User: The target is thioredoxin, with this sequence: MALEITDATFDEVVLKSDKPVVVDFWAAWCGPCRMVGPIIEEVSAEYDGKAVVGKVDVDANQEFAAKYGVRNIPTVLVFKNGEIVNRQVGVSPKKVYTDAIDAVL
The starting nanobody, numbered sequentially like the target, is: QVQLVESGGGLVQAGGSLRLSCTASGYTGPIDRFAWYRQAPGKERELVAAILKDGTTTYADSVKGRFTISRDNTKNTVSLQMDSLKPEDTAVYYCNAEVFDPEYISIESFWGQGTQVTVSS

Predicted complex (target, then binder):
């Protein structure tokens, strides 16, 4: 199950992680976000122990969406060693996310 | 290009009322969601109220029963009626509009410049 990431936990969970981190920026009212959510949960299960997979609710947590210029939701960012290594705006197939993780394992 | 213009801010005594208004221009389709956020000095910006195009509303716990969000879809205008104002409501209030982007199958966010609301005790 994907982690809930907040403004308070983002630094420790995402930026200081020694594993790749997949972050889904979303909101409950967002229709396209509901298409990505199930995909992110599948990725979370498949990469357990290899990558951290989490979600940021942008209605409650605005700091890092603003910092990384997230103007569209869903947006999925992949981090490695505190840096963005992949950025997917809008709905994408699962393979796009898994390829991005595999490239930085 | 969506442009948002806020109005209605100002100085008011505690217990008073203000009505904020925001009009979206440069967009011909329906606005999926309007919202009001606020940011007090030294604090993070927070969601105050939101309204979807179907009329569904959401409010922060701190403003429930005192604030009412409404929208006029023919004018692409959102309003926030703020009653029983408290000094804690002092902040810059930002209008936010969210629109569907078919290019990326996503929702894109647009913001106004903010309007100051000051509630004196």
């Amino acid at each position: 199950m994907a982690l809930e990431i907040t403004d308070a936990t983002f630094d420790e969970v995402v930026l200081k992680s020694d594993k790749p981190v997949v972050v889904d920026f979303w909101a409950a009212w967002c229709g396209p976000c509901r298409m990505v959510g199930p995909i992110i949960e599948e990725v979370s299960a498949e990469y357990d122990g290899k990558a951290v997979v989490g979600k940021v609710d942008v209605d409650a947590n605005q700091e890092f969406a603003a910092k990384y210029g997230v103007r569209n939701i869903p947006t999925v960012l992949v981090f490695k060693n505190g840096e963005i290594v992949n950025r997917q705006v809008g709905v994408s197939p699962k393979k796009v996310y898994t390829d991005a993780i595999d490239a930085v394992l | 290009q969506v442009q948002l213009v806020e109005s209605g801010g100002g100085l008011v005594q505690a217990g008073g009322s203000l009505r904020l208004s925001c009009t979206a221009s440069g967009y011909t389709g329906p606005i999926d969601r309007f919202a009001w956020y606020r940011q007090a000095p030294g604090k993070e910006r927070e969601l105050v109220a939101a309204i979807l195009k179907d009329g569904t509303t959401t409010y922060a716990d701190s403003v429930k029963g005192r604030f009412t969000i409404s929208r006029d879809n023919t004018k692409n205008t959102v309003s926030l009626q703020m009653d029983s104002l408290k000094p804690e409501d002092t902040a810059v209030y930002y209008c936010n509009a969210e629109v569907f982007d078919p290019e990326y199958i996503s929702i894109e966010s647009f913001w106004g410049q903010g309007t100051q609301v000051t509630v004196s005790s």

Model: Every structure and outcome here comes from computation, not from measured binding.

User: What does E108N in the binder's CDR3 do?

Model: It is predicted to weaken binding. E108 forms a salt bridge with the target's R71 and rests against N72. Asparagine keeps the N72 contact but has no charge to pair with the arginine, which probably explains the loss. The binder's L47 also leaves the target's D59. The starting design remains the baseline.

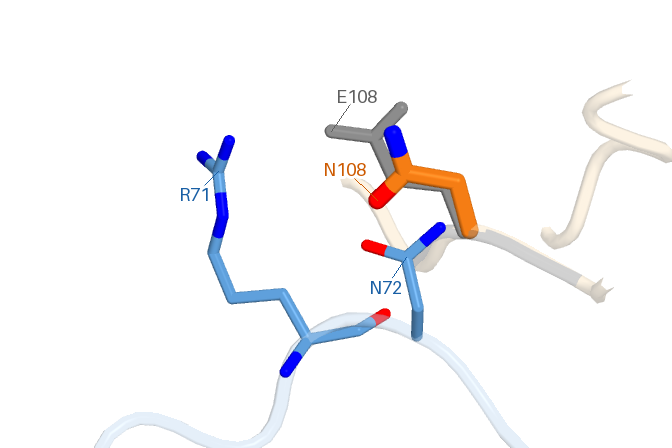
E108N beside R71 and N72, with the old side chain gray, the new one orange and target residues blue. In every panel, a dashed line is a polar contact in that particular model; the text goes by what most predictions agree on, which may be fewer bonds.

User: What about I107L and S109A together, in the same loop?

Model: The modelled interface improves, and this mutant becomes the baseline. Like isoleucine, L107 lies against the target's W29, C30 and P32, with a backbone hydrogen bond to I73. A109 keeps the serine's backbone bond to the target's R71. In the binder's framework, R45 gains a hydrogen bond to the target's Q62, while L47 loses touch with D59. Such similar contacts don't explain the gain, and neither mutation can be credited alone.

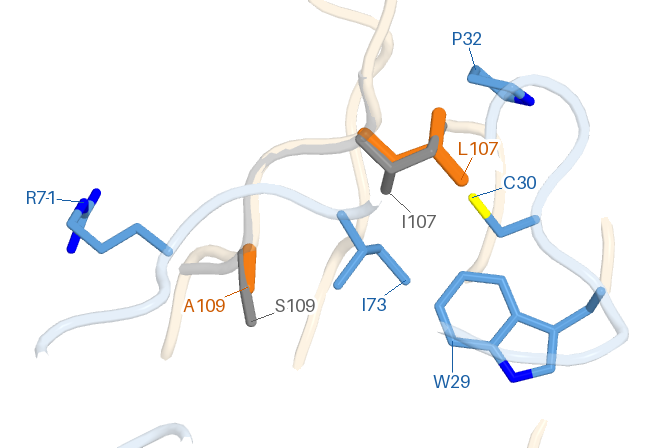
I107L and S109A with the target's W29, C30, P32, R71 and I73.

User: How does Y104H in CDR3 fare?

Model: It is predicted to be neutral, so the baseline stands. Histidine copies the tyrosine's contacts, lying on the target's V89 and pairing backbone to backbone with V91. A smaller ring seems sufficient. The binder's R45 loses its bond to Q62 at no evident cost.

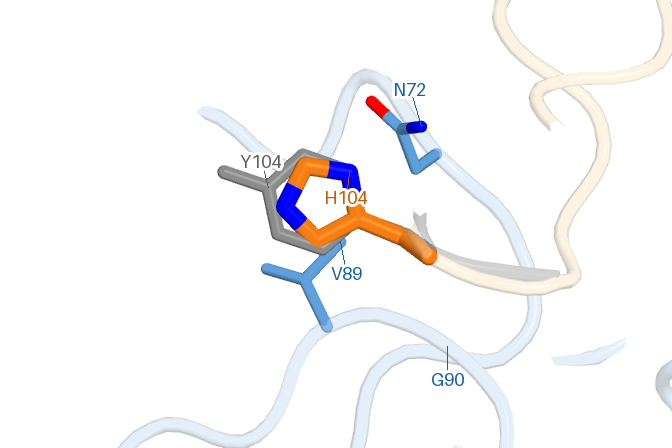
Y104H near the target's N72, V89 and G90.

User: And A109Q?

Model: The modelled interface deteriorates sharply. The backbone bond to the target's R71 survives, but other contacts go: the binder's L52 with W29, L107 with P32, and R45 with Q62. The longer side chain may be hard to accommodate without shifting the binder. A109 stays.

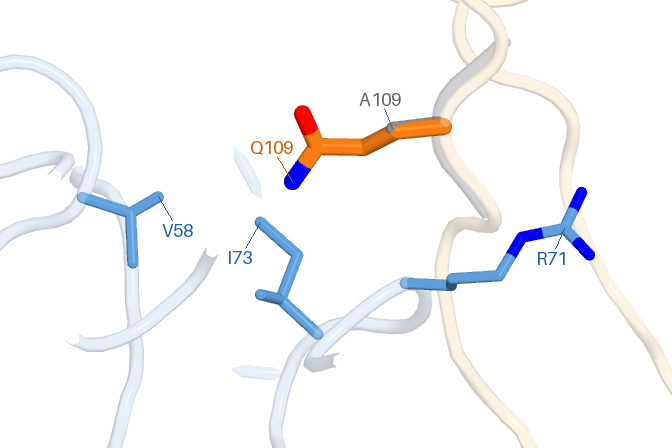
A109Q among the target's V58, R71 and I73.

User: What happens with F100Y plus D101A in CDR3?

Model: The pair is predicted to weaken binding and is dropped. Y100 covers the target's P32 as phenylalanine does, but alanine cannot make D101's hydrogen bond to the target's N72 and only grazes it. The R45 bond to Q62 also goes. Losing the N72 bond is a plausible cause, though the tyrosine may contribute.

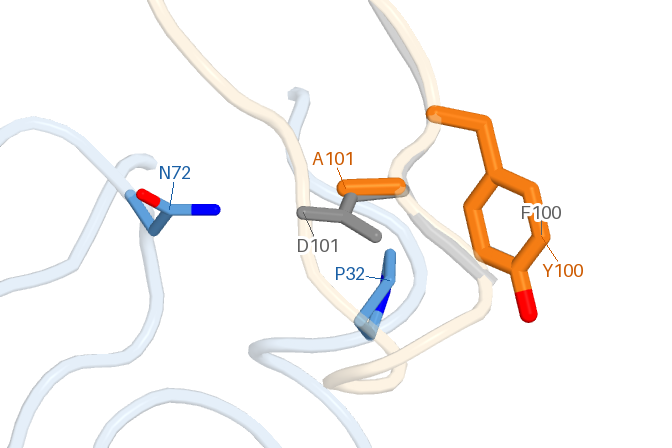
F100Y and D101A with the target's P32 and N72.

User: What does R33L in CDR1 do?

Model: It is predicted to be strongly deleterious. In the baseline, R33 lies against the target's W29 and forms a salt bridge with D59. Leucine offers a nonpolar surface but no charge, and the mutant cannot be placed reliably on the target. That suggests the arginine helps anchor the binder, and it is retained.

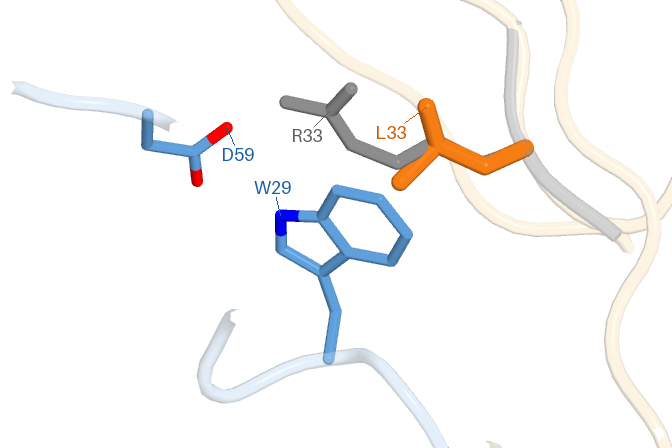
R33L overlaid on the baseline pose, beside the target's W29 and D59.

User: And L52W in CDR2?

Model: This is predicted to weaken binding greatly, so L52 stays. The leucine makes a nonpolar contact with the target's W29. With tryptophan there is no trustworthy binding arrangement to inspect, so crowding by the larger ring is only a guess.

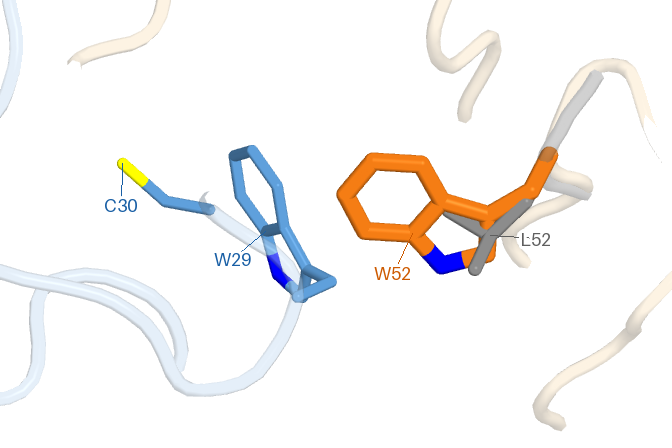
L52W overlaid on the baseline pose, near the target's W29 and C30.

User: How about D101A combined with A109Y?

Model: The modelled interface deteriorates severely, and neither mutation is kept. A101 again lacks the hydrogen bond to the target's N72. Y109 keeps the backbone bond to R71, touches the target's V58, V70, R71 and I73, and hydrogen-bonds to V70's backbone. Meanwhile the binder's I105 loses its backbone bond to V91, L107 leaves P32, and E98 comes near the like-charged D59. As with glutamine, bulk at 109 may displace the loop, though D101A could share the blame.

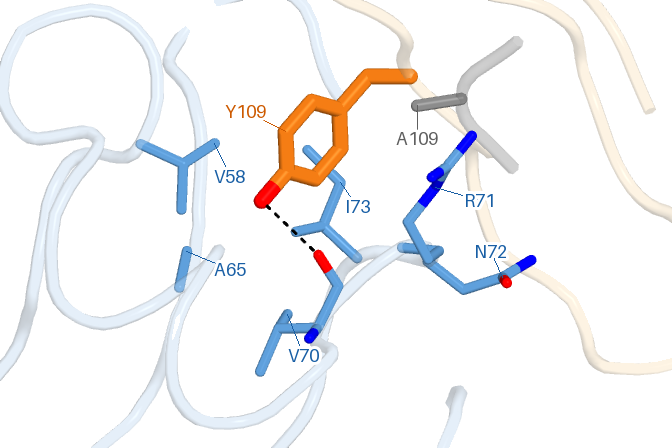
A109Y surrounded by the target's V58, A65, V70, R71, N72 and I73.

User: What does L107W do?

Model: It is predicted to be highly deleterious, leaving the baseline unchanged. Tryptophan keeps leucine's contacts with the target's W29, C30 and P32 and the backbone bond to I73, but the binder's L52 comes away from W29. The bulky ring may disturb the fit around W29, although the contacts say little about why the penalty is so large.

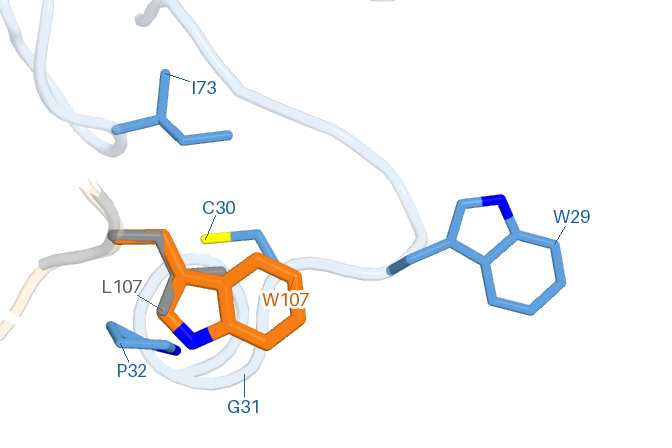
L107W against the target's W29, C30, G31, P32 and I73.

User: And F110I, at the end of CDR3?

Model: The modelled interface is essentially unchanged, and F110 stays. Phenylalanine only brushes the target's R71, and isoleucine has no consistent contact, so little seems to be at stake. The binder's E44 moves away from the like-charged D7 and R45 loses its bond to Q62, with no net effect.

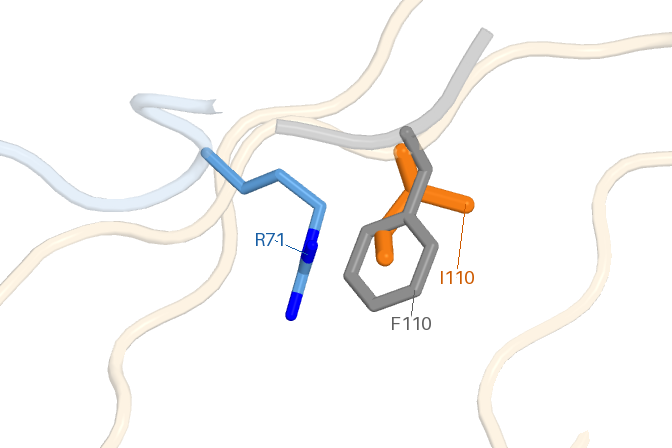
F110I near the target's R71.

User: How does R33W compare with the baseline?

Model: A large loss of binding is predicted, so the arginine remains. Tryptophan could in principle stack on the target's W29, but it cannot replace the salt bridge to D59. As with leucine, no dependable pose emerges.

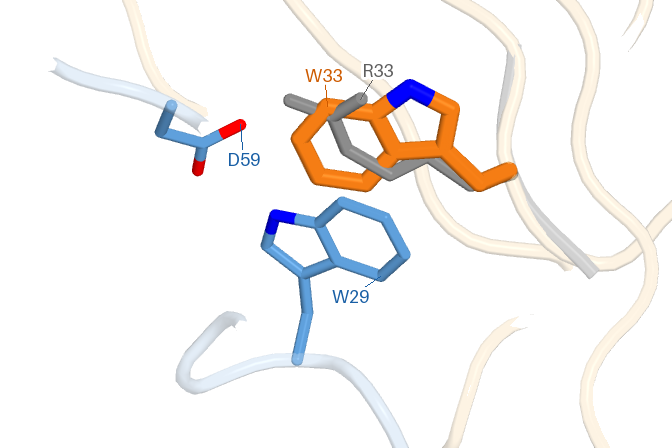
R33W overlaid on the baseline pose, with the target's W29 and D59.

User: What about R33I with Y104F?

Model: Together they are predicted to be strongly deleterious and are discarded. Isoleucine removes the charge that pairs with the target's D59, while phenylalanine removes just the hydroxyl from the ring lying on V89. The binder's placement becomes uncertain. The other mutants at 33 make R33I the likelier cause, but Y104F isn't tested alone.

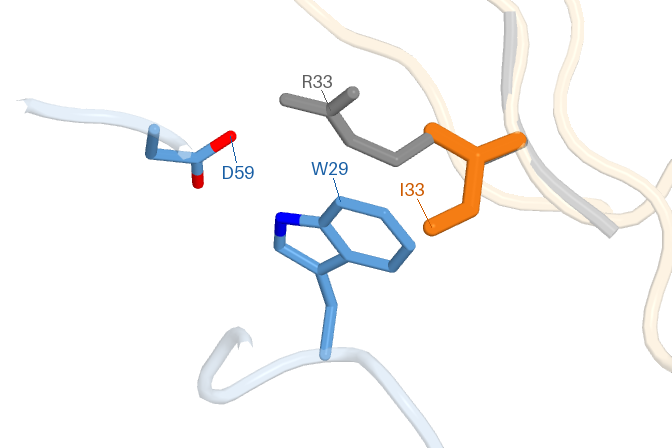
R33I overlaid on the baseline pose, next to the target's W29 and D59.

User: What does E98Y in CDR3 do?

Model: It is predicted to strengthen binding, giving a new baseline. E98 touches the target's W29, whereas tyrosine reaches both W29 and I73. An aromatic ring probably suits these nonpolar neighbours better than a carboxylate, which is costly to shield from water. The binder's E108 also settles against R71, while F100 loses contact with P32.

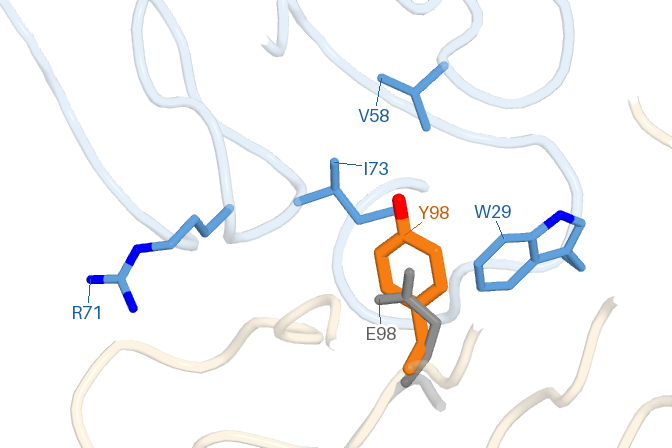
E98Y with the target's W29, V58, R71 and I73.

User: And L107Q on that baseline?

Model: The mutation is predicted to be beneficial and joins the baseline. Glutamine keeps the contacts with the target's W29 and C30 and the backbone bond to I73, but gives up P32. The binder's F100 returns to P32, its W111 meets Q62, and its Y37 hydrogen-bonds to D59's backbone. In exchange, I105 loses its backbone bond to V91, and E108 lies less closely against R71. A slender, flexible side chain may let the binder settle better, though no new glutamine contact accounts for the gain.

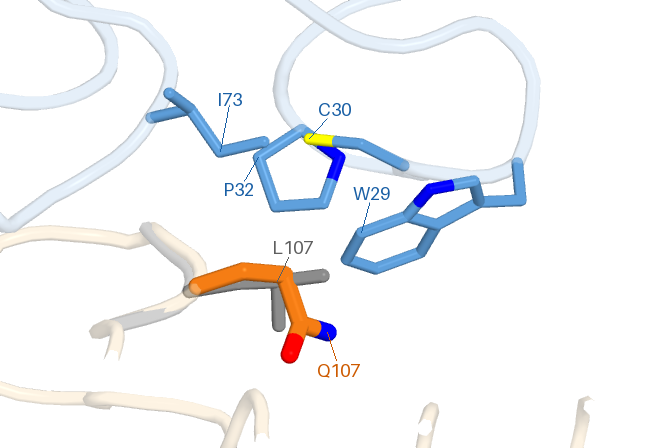
L107Q beside the target's W29, C30, P32 and I73.

User: What does Y104H do in this background?

Model: It is again predicted to be neutral, and Y104 stays. Histidine preserves the contact with the target's V89 and the backbone bond to V91. The binder's I105 regains its own backbone bond to V91, without a detectable benefit.

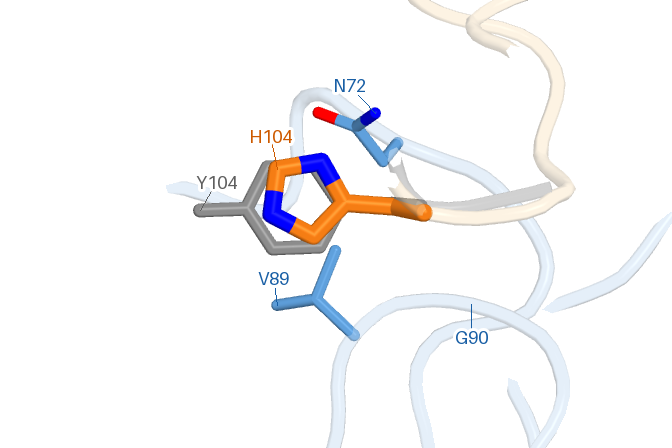
Y104H alongside the target's N72, V89 and G90.

User: How do D32G and R33Y in CDR1 fare together?

Model: The modelled interface deteriorates markedly, so the baseline holds. The binder's D32 only skims the target's W29, and glycine makes no lasting contact. The binder adopts a different pose, with Y33 against the target's G31, P32 and M35 instead of W29 and D59. This fits an anchoring role for the arginine, although the glycine's effect can't be separated out.

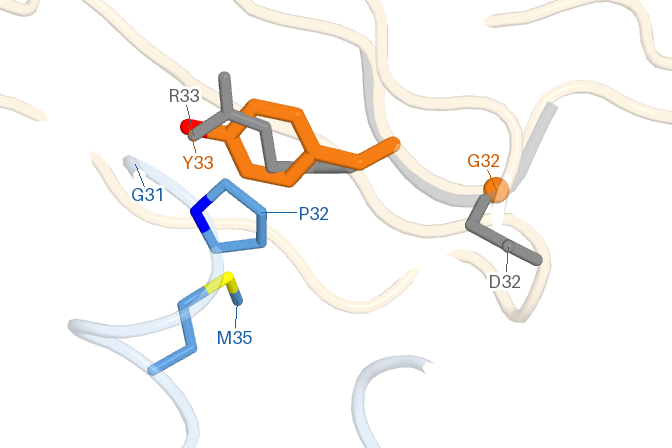
D32G and R33Y, with the baseline binder overlaid on the mutant's pose near the target's G31, P32 and M35.

User: What about I105F in CDR3?

Model: No appreciable change in binding is predicted, and I105 is retained. Isoleucine touches the target's P32 and V91, and phenylalanine extends this to M35. However, the binder's F100 leaves P32 and Y104 loses its backbone bond to V91, so the gains and losses may cancel.

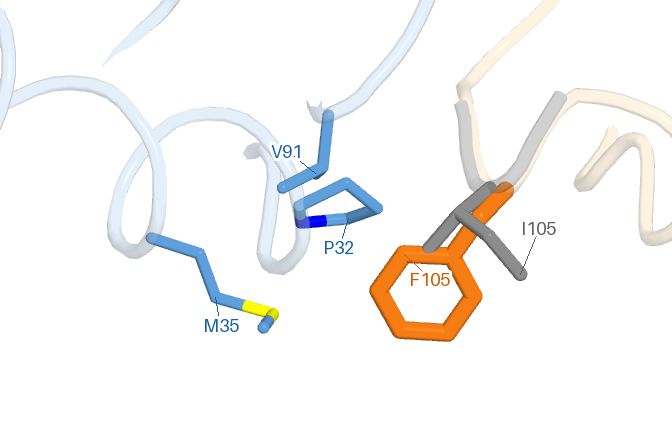
I105F with the target's P32, M35 and V91.

User: And R33Y paired with Y104D?

Model: They are predicted to weaken binding severely, and neither is adopted. Tyrosine cannot form the salt bridge with the target's D59, and aspartate puts a charge where a ring lay on the nonpolar V89. No reliable pose results. Every replacement of R33 fares badly, so this says little about Y104D itself.

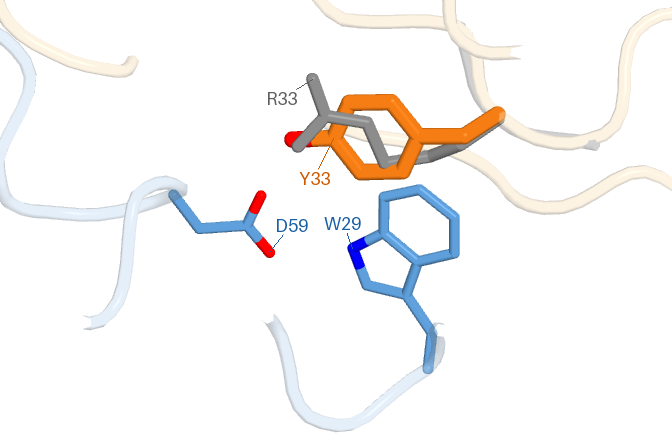
R33Y overlaid on the baseline pose, by the target's W29 and D59.

User: What does I105L do?

Model: It is predicted to be neutral, so the baseline is unchanged. Leucine keeps isoleucine's contact with the target's V91 but loses P32. Together with the phenylalanine result, this suggests the position accepts nonpolar side chains of several shapes.

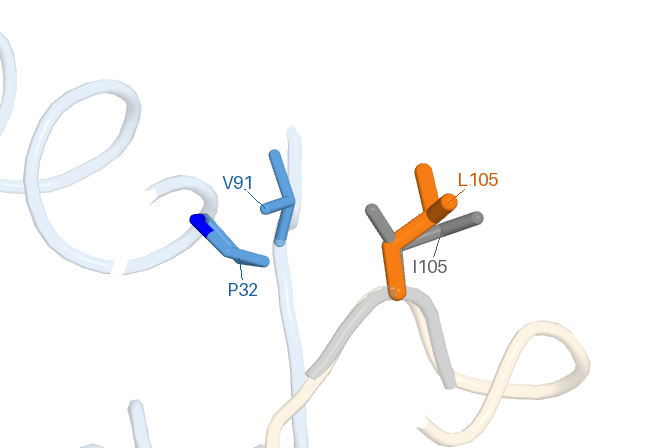
I105L near the target's P32 and V91.

User: Which design is best overall?

Model: The baseline carrying E98Y, S109A and Q107, reached from isoleucine by way of leucine. It is predicted to bind much more strongly than the starting design, and its interface is modelled with confidence.
Its sequence is: QVQLVESGGGLVQAGGSLRLSCTASGYTGPIDRFAWYRQAPGKERELVAAILKDGTTTYADSVKGRFTISRDNTKNTVSLQMDSLKPEDTAVYYCNAYVFDPEYISQEAFWGQGTQVTVSS

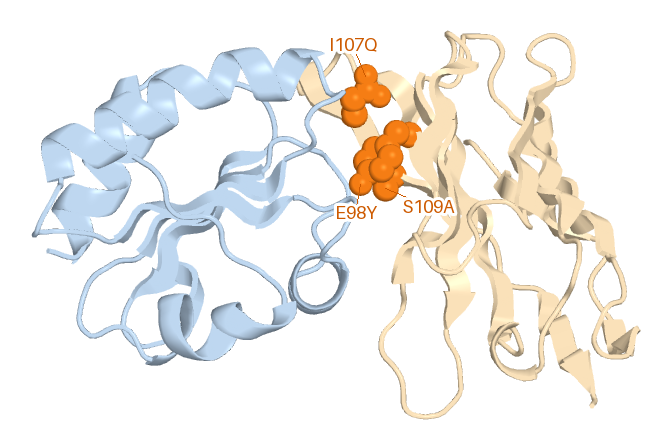
The whole final complex, with the target pale blue, the binder pale orange and side chains that differ from the start as orange spheres.

User: What does this target want from a binder?

Model: The predictions favor a close fit around the target's W29, with charged partners for its D59 and R71. The binder's R33 serves both W29 and D59, and every mutant lacking it loses or changes the pose. Around W29, the favored residues are leucine at 52, a tyrosine at 98 that also reaches I73, and glutamine at 107.

CDR3 makes backbone hydrogen bonds from 104, 107 and 109 to the target's V91, I73 and R71. The predictions favor an acid at 108 facing R71, a small residue at 109, and probably a hydrogen-bonding side chain at 101 for N72. There is more freedom elsewhere: tyrosine or histidine at 104, isoleucine, leucine or phenylalanine at 105, and phenylalanine or isoleucine at 110.

They argue against removing either salt bridge, placing tryptophan at 52 or 107, or putting a large side chain at 109. Extra contacts from a bigger residue appear to offer little when the rest of the binder has to shift to make room.